A lone tryptophan, the only one in the target sequence, sat at one side of a binding site built from strands, loops and short helices. The target was a nuclease from Candidatus Pelagibacterales, possibly just one domain of it, and the binder was a 65-residue minibinder with three helices. All structures here were modeled, so every effect on binding is a prediction and not a measurement.

Target sequence: MLVCFSTNVFAEVIIMKCKSYRYKYVSDGSGTTIYSANIKRDKKNFHKFCPSEVNDSNKHFLKSIEGVELIVSEYVVTCKTAKSVLKQGIGTDSVSITDFKKLTRSSKFKWNGSPQSQKEKCKLEKS

Starting binder: MVDPFTKQAVRAFKDFFGLGAEEALKMLKRMLAQSKDERARAILRLFIAAAGKEIIEEKKEEEEQ

Computed backbone of the complex, before any changes:
């Protein structure tokens, strides 16, 4: 009998708690995914972060989104979005960096050409 | 007062940018100040009202503890 455990995947999970959101890193044999949960609203009910398309959850906010890249290098997860068209304006050049090793998060984007940015330190959270 | 589609849109806006309720309100007000399109401004006023109501309700819950 062949051992059919080649699809046996050990997921590495890291959760960090930031000011308003928890971010969850999940890495297994199929790839790395990042999730977020609003601390007050969601508690630990996580949802995928870095959407690549308009879907049922974001369609009332987004008209279109393009140029989305999820880049993973070790424990650093970067979500880039070239352009997001909202009912109320256009966001461009979005870069969100979530570092699960240094426990930091930063984001930058332009809103109708005006730069916006934020940075924060986070704490490691078990389970 | 605040319709469910506006509430869902503000939630998605917050999740997309990783913003807490007060940060989202500040950003929405900045967006309104920069916008000249009256339809976009009307939508932003609805989003601002929804974000503001959320903050008020959170404060009431904290005070009732």
């Amino acid at each position: 009998m062949l051992v059919c455990f080649s699809t046996n995947v050990f997921a590495e999970v890291i959760i960090m708690k930031c000011k308003s959101y928890r971010y969850k890193y999940v890495s297994d044999g199929s790839g790395t995914t990042i999730y977020s949960a609003n601390i007050k609203r969601d508690k630990k009910n996580f949802h995928k972060f870095c959407p690549s398309e308009v879907n049922d959850s974001n369609k009332h906010f987004l008209k279109s989104i393009e140029g989305v890249e999820l880049i993973v290098s070790e424990y650093v997860v970067t979500c880039k979005t070239a352009k997001s068209v909202l009912k109320q304006g256009i966001g461009t050049d979005s870069v969100s960096i979530t570092d699960f090793k240094k426990l930091t998060r930063s984001s930058k984007f332009k809103w109708n050409g005006s730069p916006q940015s934020q940075k924060e330190k986070c704490k490691l959270e078990k389970s | 007062m605040v319709d469910p589609f506006t509430k869902q849109a503000v939630r998605a806006f917050k999740d997309f940018f990783g913003l807490g309720a007060e940060e989202a309100l500040k950003m929405l007000k900045r967006m309104l100040a920069q916008s000249k399109d009256e339809r976009a401004r009307a939508i932003l006023r609805l989003f601002i009202a929804a974000a503001g109501k959320e903050i008020i309700e959170e404060k009431k819950e904290e005070e009732e503890q």

Each step made substitutions in the reference, meaning the best binder so far, and was compared with it. At the start, the binder's first helix ran past target His60, Phe61, Arg41 and Tyr21, its second lay near Phe109 and Trp111, and its third reached Gln88 and Lys40.

## Step 1: A9W+K14Y+E23N+M31R

Binder Ala9 rested against target His60 and Phe61, and the Lys14 backbone hydrogen-bonded to target Tyr21. Glu23 formed a salt bridge with target Lys19, while Met31 touched target Trp111. The variant scored far below the reference. No reliable binding arrangement emerged, so crowding at position 9 and the lost charge pair were only possible explanations.

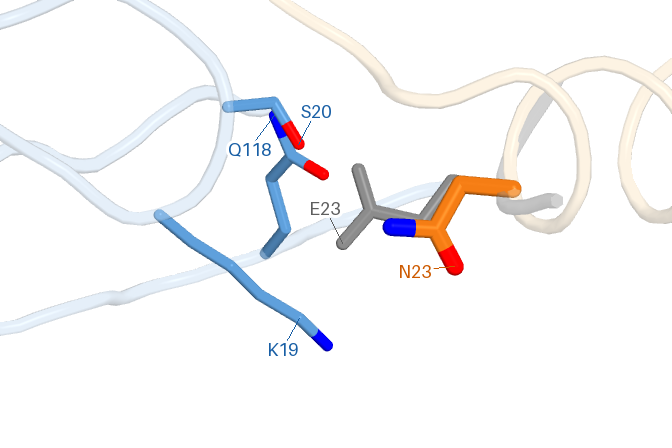
E23N near target Lys19, Ser20 and Gln118, with the variant laid onto the earlier pose (old side chain gray, new one orange, target residues blue). Dashes in these pictures mark polar contacts in a single prediction; the discussion ignores those that don't recur across predictions.

## Step 2: A9N+K14R+R30N+A40D

Ala9 and Lys14 were changed again, along with Arg30, which hydrogen-bonded to target Gln116, and Ala40, which touched target Gln88. Predicted binding was reduced. Asn9 now met target Gln88 and Arg14 kept the backbone bond, but Asn30 and Asp40 found no lasting partners. The first helix also lost its links to target Asp42, Asp56 and His60, which may have contributed.

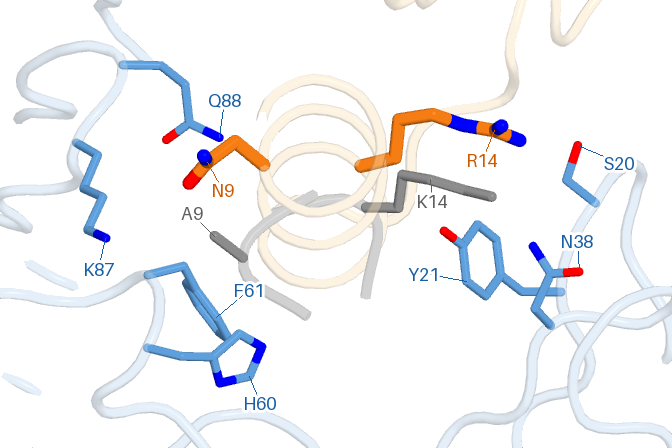
A9N and K14R with target Tyr21, His60, Phe61 and Gln88.

## Step 3: D15Q

Binder Asp15 hydrogen-bonded to target Tyr21 and formed a salt bridge with target Arg41. The substitution was predicted to be damaging, and the complex could not be placed with confidence. Neutral glutamine cannot form that salt bridge, on which the starting arrangement perhaps depended.

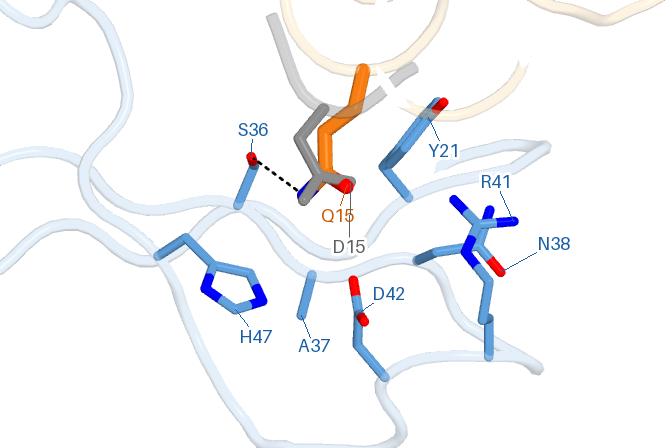
D15Q with target Tyr21, Ser36 and Arg41.

## Step 4: A9P

Ala9, in the binder's first helix, lay against target His60 and Phe61. Proline brought a large predicted loss and left the binding mode uncertain. Lacking a backbone amide hydrogen, it probably disrupted the helix.

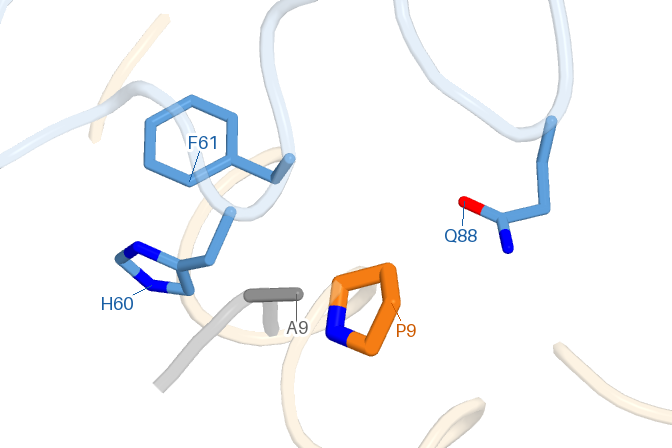
A9P with target His60, Phe61 and Gln88.

## Step 5: F5Q+D15Q+F17M+I43T

Binder Phe5 touched target His60, and Asp15 held target Tyr21 and Arg41. Phe17 contacted target Phe109 and Gln118, and Ile43 leaned on target Lys87. This variant scored above the reference and replaced it.

The binder shifted. Gln5 stayed by target His60, while Gln15 hydrogen-bonded to target Ser36 and lay against Tyr21 and Phe49. Met17 settled along target Ser107, Phe109 and Ser117, with a backbone bond to Ser107. Thr43 touched target Trp111 and bonded to the Gln88 backbone. Since D15Q alone had scored lower, its effect evidently depended on the other substitutions, none of which could be credited separately.

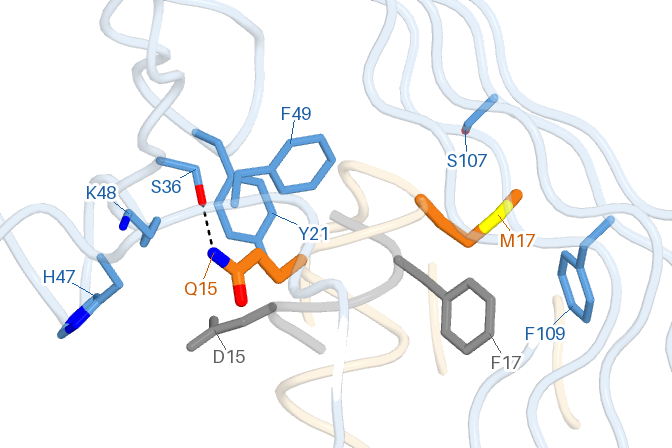
D15Q and F17M with target Tyr21, Ser36, Phe49, Ser107 and Phe109.

## Step 6: K14M

Lys14, in the binder's first helix, made a backbone hydrogen bond to target Tyr21. Methionine was predicted to be advantageous and was carried forward. Met14 only grazed target Tyr21, Asn38 and Arg41, so new contacts did not explain the gain. Removing a positive charge near Arg41 may have helped.

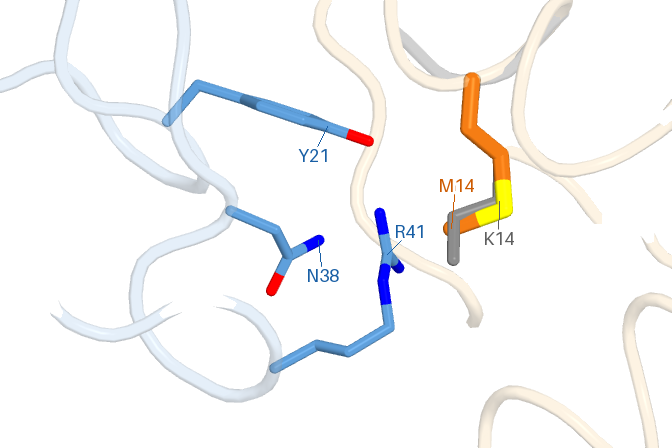
K14M with target Tyr21, Asn38 and Arg41.

## Step 7: L19I

Leu19, in the loop after the binder's first helix, touched target Gln118 and bonded through its backbone to target Tyr21. Predicted binding was essentially unchanged, and the reference stayed. Ile19 kept the Gln118 contact without the backbone bond, suggesting that this bond was dispensable.

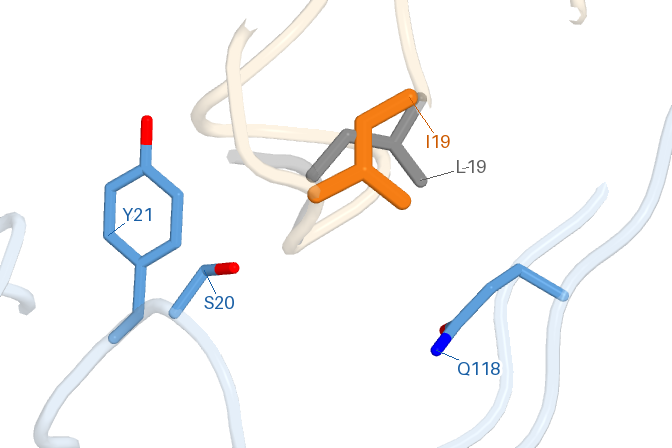
L19I with target Ser20, Tyr21 and Gln118.

## Step 8: D3S+S35D

Binder Asp3 had no stable partner, and Ser35, in the loop between the second and third helices, just brushed target Trp111. The pair gave a predicted gain and entered the reference. Ser3 remained free, whereas Asp35 hydrogen-bonded to target Trp111 and Asn112. A carboxylate accepting these bonds was a plausible cause, although neither substitution was tried alone.

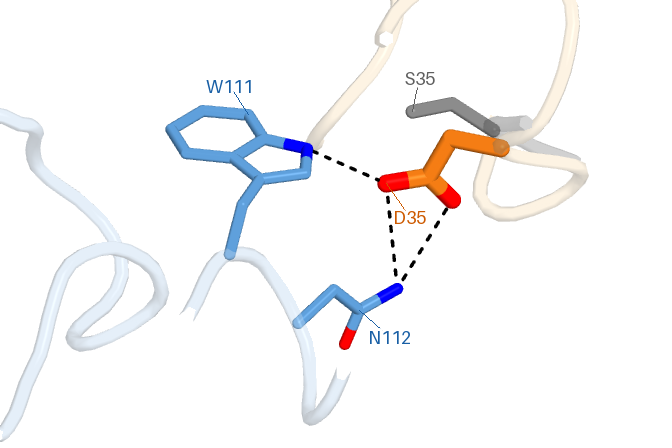
S35D with target Trp111 and Asn112.

## Step 9: M17F+E58F

Binder Met17 lay along target Ser107, Phe109 and Ser117. Glu58, in the third helix, hydrogen-bonded to target Asn38 and touched Lys40. The variant was predicted to bind much more weakly. Phe17 met target Phe109 and Trp111 but lost the Ser107 backbone bond, and Phe58 lay against target Lys40 and Arg41 with no bond to Asn38. Aromatic contact apparently did not make up for the lost polar links.

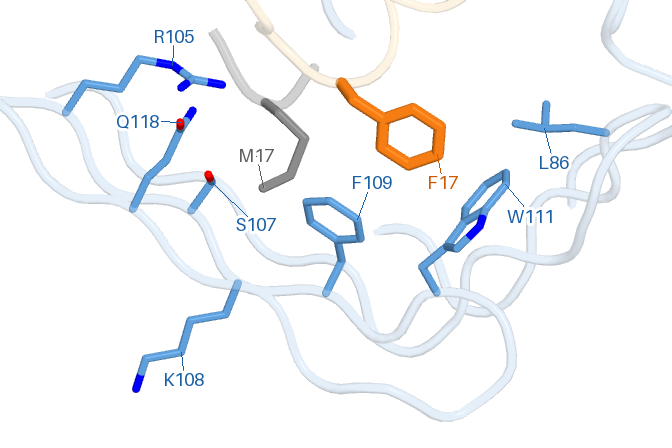
M17F with target Ser107, Phe109 and Trp111.

## Step 10: T6R+Q15Y+G18M+Q65D

Binder Thr6 had no regular partner, Gln15 engaged target Tyr21, Ser36 and Phe49, Gly18 skimmed the surface around target Tyr21 and Arg105, and Gln65 touched target Lys43. Predicted binding was sharply reduced, with no dependable model of the complex. Added bulk at positions 15 and 18 may have crowded the interface.

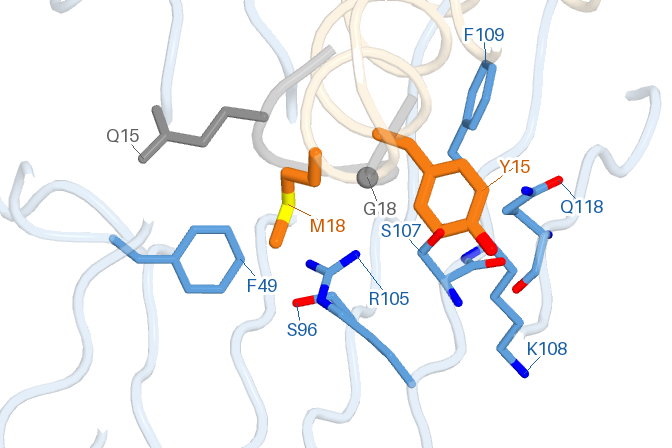
Q15Y and G18M near target Phe49, Ser96, Arg105 and Ser107, with the variant laid onto the earlier pose.

## Step 11: E58K

Binder Glu58 hydrogen-bonded to target Asn38 and rested against Lys40. The charge reversal scored below the reference. Lys58 lost the bond and hardly reached Lys40, and a positive side chain was probably ill suited to lying near target Lys40 and Arg41.

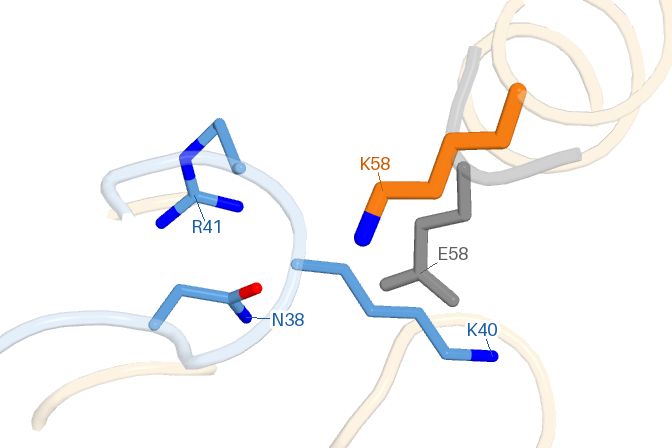
E58K with target Asn38, Lys40 and Arg41, the old binder laid onto the new pose.

## Step 12: Q15A+E61L

Binder Gln15 engaged target Tyr21, Ser36 and Phe49, while Glu61 touched target Arg41 and formed a salt bridge with Lys43. The pair was predicted to be tolerated, and the reference was kept. Ala15 made backbone bonds to target Tyr21 and Tyr23, and Leu61 still touched Arg41. The backbone at position 15 may therefore have mattered more than the glutamine side chain.

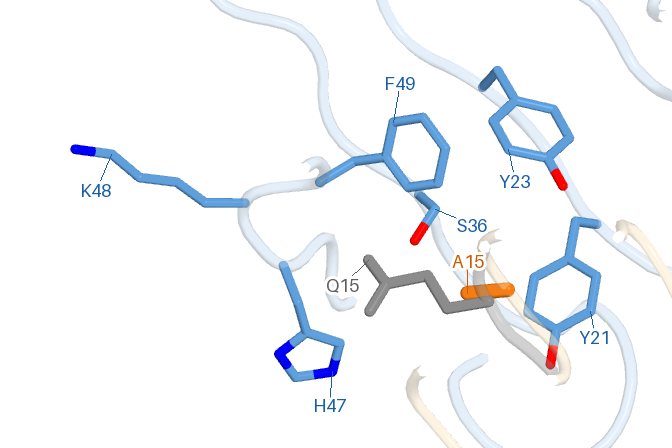
Q15A with target Tyr21, Tyr23, Ser36 and Phe49.

## Step 13: M17K+A40F+L44Y+E62N

Binder Met17 lay along target Ser107, Phe109 and Ser117, Ala40 and Leu44 both rested on target Trp111, and Glu62 touched target Lys40. The result was a large predicted loss. In a shifted pose, Lys17 kept target Phe109 but moved its backbone bond to Arg105, and Asn62 hydrogen-bonded to Lys40. Phe40 had no firm contact and Tyr44 only skimmed Trp111, so the larger rings perhaps did not fit there.

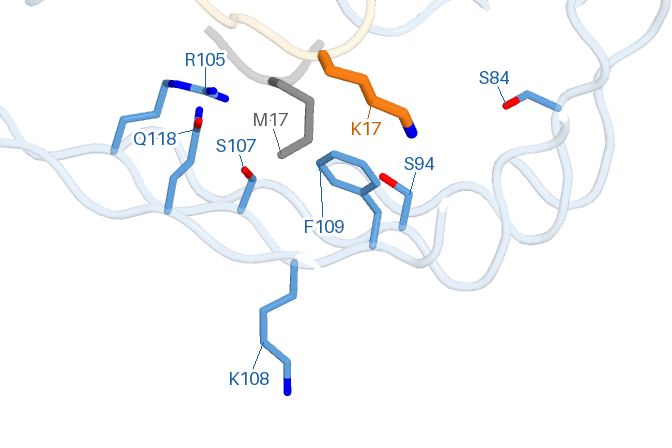
M17K with target Arg105, Ser107 and Phe109.

## Step 14: F13S+E61W

Binder Phe13 sat against target Phe109, and Glu61 contacted target Arg41 and Lys43. The variant was predicted to bind more weakly. The binder moved, with Ser13 touching target Trp111 and Trp61 lying across target Lys40, Arg41 and Lys43. Because position 61 had tolerated leucine alongside Q15A, suspicion fell on the lost Phe13 ring, though tryptophan's bulk could also have been responsible.

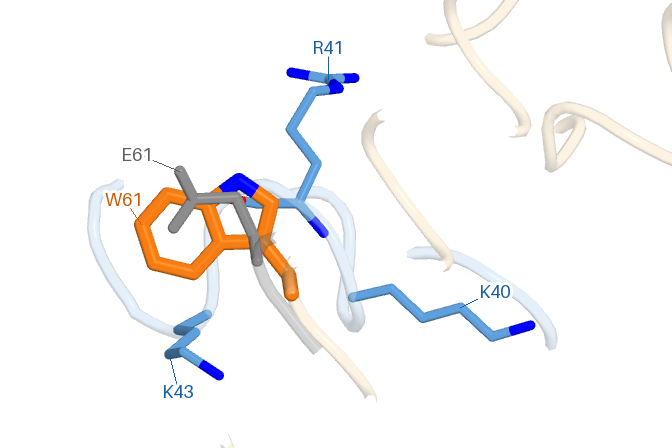
E61W with target Lys40, Arg41 and Lys43.

## Step 15: T6Y

Thr6, early in the binder's first helix, had no consistent contact with the target. The variant scored level with the reference and was not adopted. Tyr6 only brushed target Gln88, so this position seemed to lie at the margin of the interface.

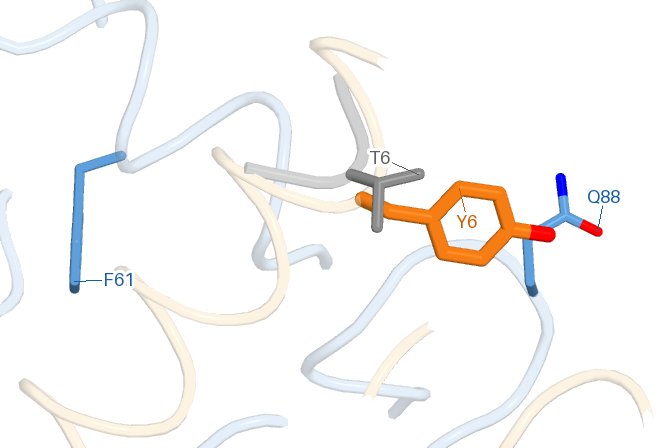
T6Y with target Phe61 and Gln88.

## Step 16: Q5F+T6L+R11N+F16R

Binder Gln5 and Thr6 had no lasting contacts, and Arg11 lay against the like-charged target Arg41. Phe16 nestled among target Cys79, Ser94, Val95 and Ser96, with a backbone bond to Arg105. Predicted binding was about the same, so the reference stood.

Phe5 touched target Gln88, Leu6 stayed free and Asn11 hydrogen-bonded to target Arg41. Arg16 kept the backbone bond and added bonds to target Ser94 and the Ile90 backbone. These polar links and the relief of charge repulsion may have offset the lost ring.

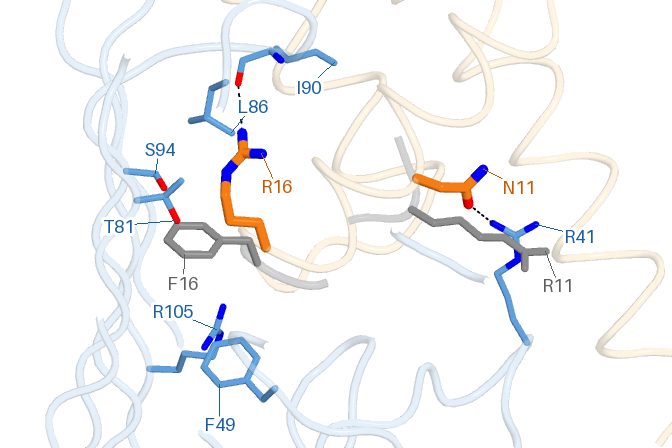
F16R and R11N with target Arg41, Ile90, Ser94 and Arg105.

## Step 17: A12Y

Ala12, in the binder's first helix, no longer had a steady partner on the target. With tyrosine, predicted binding was improved, and the variant became the reference. Tyr12 lay against target Phe61 and Ile65 and hydrogen-bonded to Thr81, while binder Gln8 gained contacts with target Ser57, Asn58 and Phe61. The ring probably filled a hydrophobic space that alanine had left open, with its hydroxyl finding a polar partner.

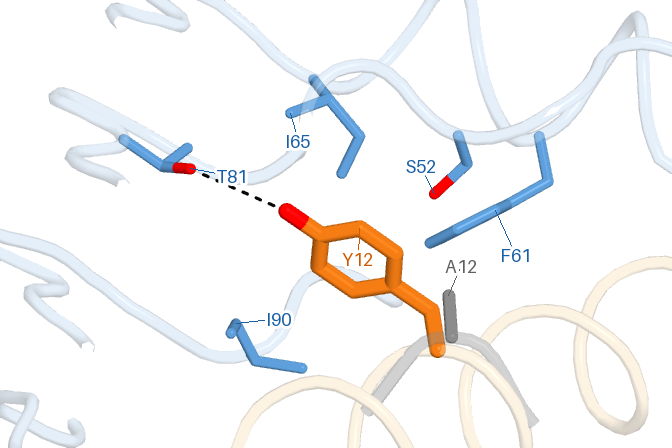
A12Y with target Phe61, Ile65 and Thr81.

## Step 18: L19F+A40V+L44P+Q65M

Binder Leu19 touched target Gln118, Ala40 and Leu44 rested on target Trp111, and Gln65 met target Lys43. The set was predicted to be severely damaging. Phe19 and Met65 kept their partners, and Phe19 added a backbone bond to target Tyr21, but Val40 and Pro44 both lost Trp111. Proline may have distorted the third helix, though its effect was not isolated.

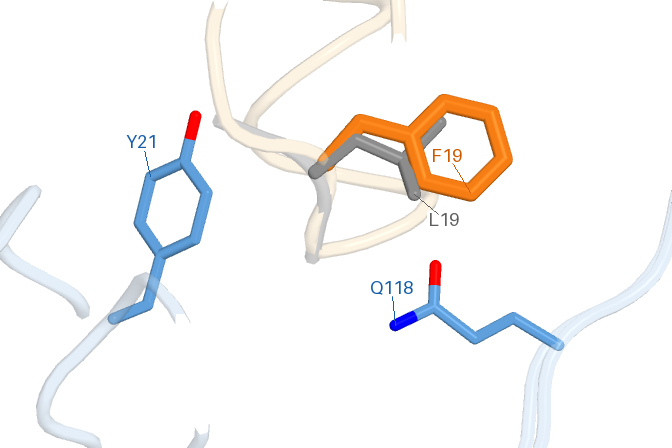
L19F with target Tyr21 and Gln118.

## Step 19: E58Y

Binder Glu58 still hydrogen-bonded to target Asn38 beside Lys40. Tyrosine brought a predicted loss. Tyr58 touched Lys40 but made no bond to Asn38, and binder Glu61 lost contacts with target Arg41 and Lys43. Every replacement at position 58 had removed both the negative charge and the Asn38 bond, suggesting that one or both mattered.

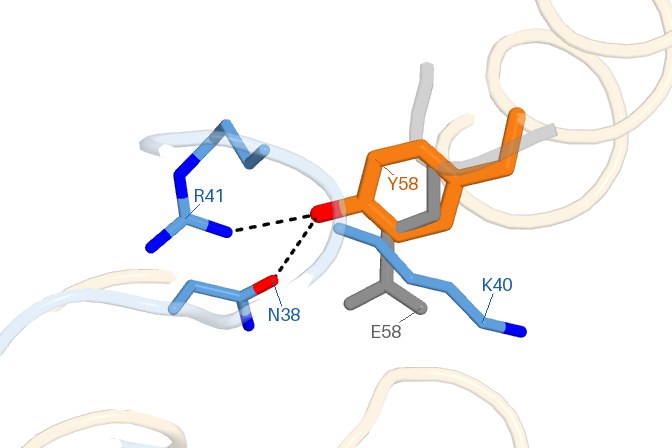
E58Y with target Asn38, Lys40 and Arg41.

## What the target favored

The best design came from step 17 and carried D3S+F5Q+A12Y+K14M+D15Q+F17M+S35D+I43T. It scored far above the start, with a confidently predicted interface.

Final binder: MVSPQTKQAVRYFMQFMGLGAEEALKMLKRMLAQDKDERARATLRLFIAAAGKEIIEEKKEEEEQ

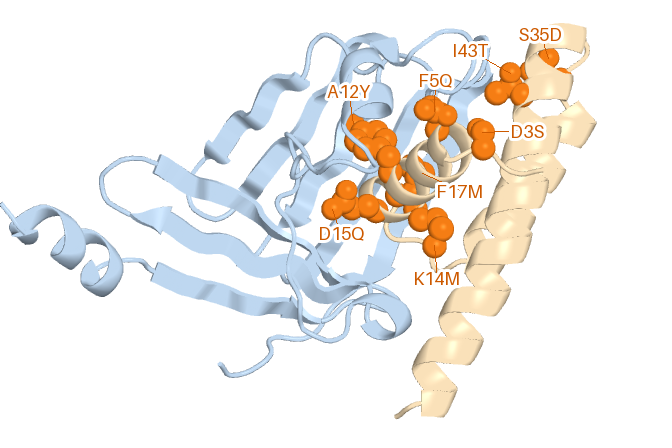
The whole final complex, with the target pale blue, the binder pale orange and side chains that differ from the start as orange spheres.

The predictions favored a first helix with tyrosine at binder position 12, against target Phe61, Ile65 and Thr81, and neutral methionine over lysine at 14. Binder Phe13 and Met17 covered target Phe109, while the backbone at 15 to 17 bonded to target Tyr21, Tyr23, Arg105 and Ser107. Glutamine at 15 and phenylalanine at 16 fitted, although alanine and arginine, respectively, were tolerated in combinations. Positions 6 and 19 looked permissive.

Around target Trp111, the favored designs had a hydrogen-bond acceptor, Asp35, and modest nonaromatic side chains in Met31, Ala40, Thr43 and Leu44. The target's basic patch at Lys40 and Arg41 suited an acidic third helix, with the clearest evidence for Glu58 bonded to target Asn38.

The predictions argued against proline within the helices and against positive or aromatic residues at 58. Less certainly, since these came only in combinations, they disfavored replacing Phe13 or Met17 and adding bulk at 15, 18, 40 or 44.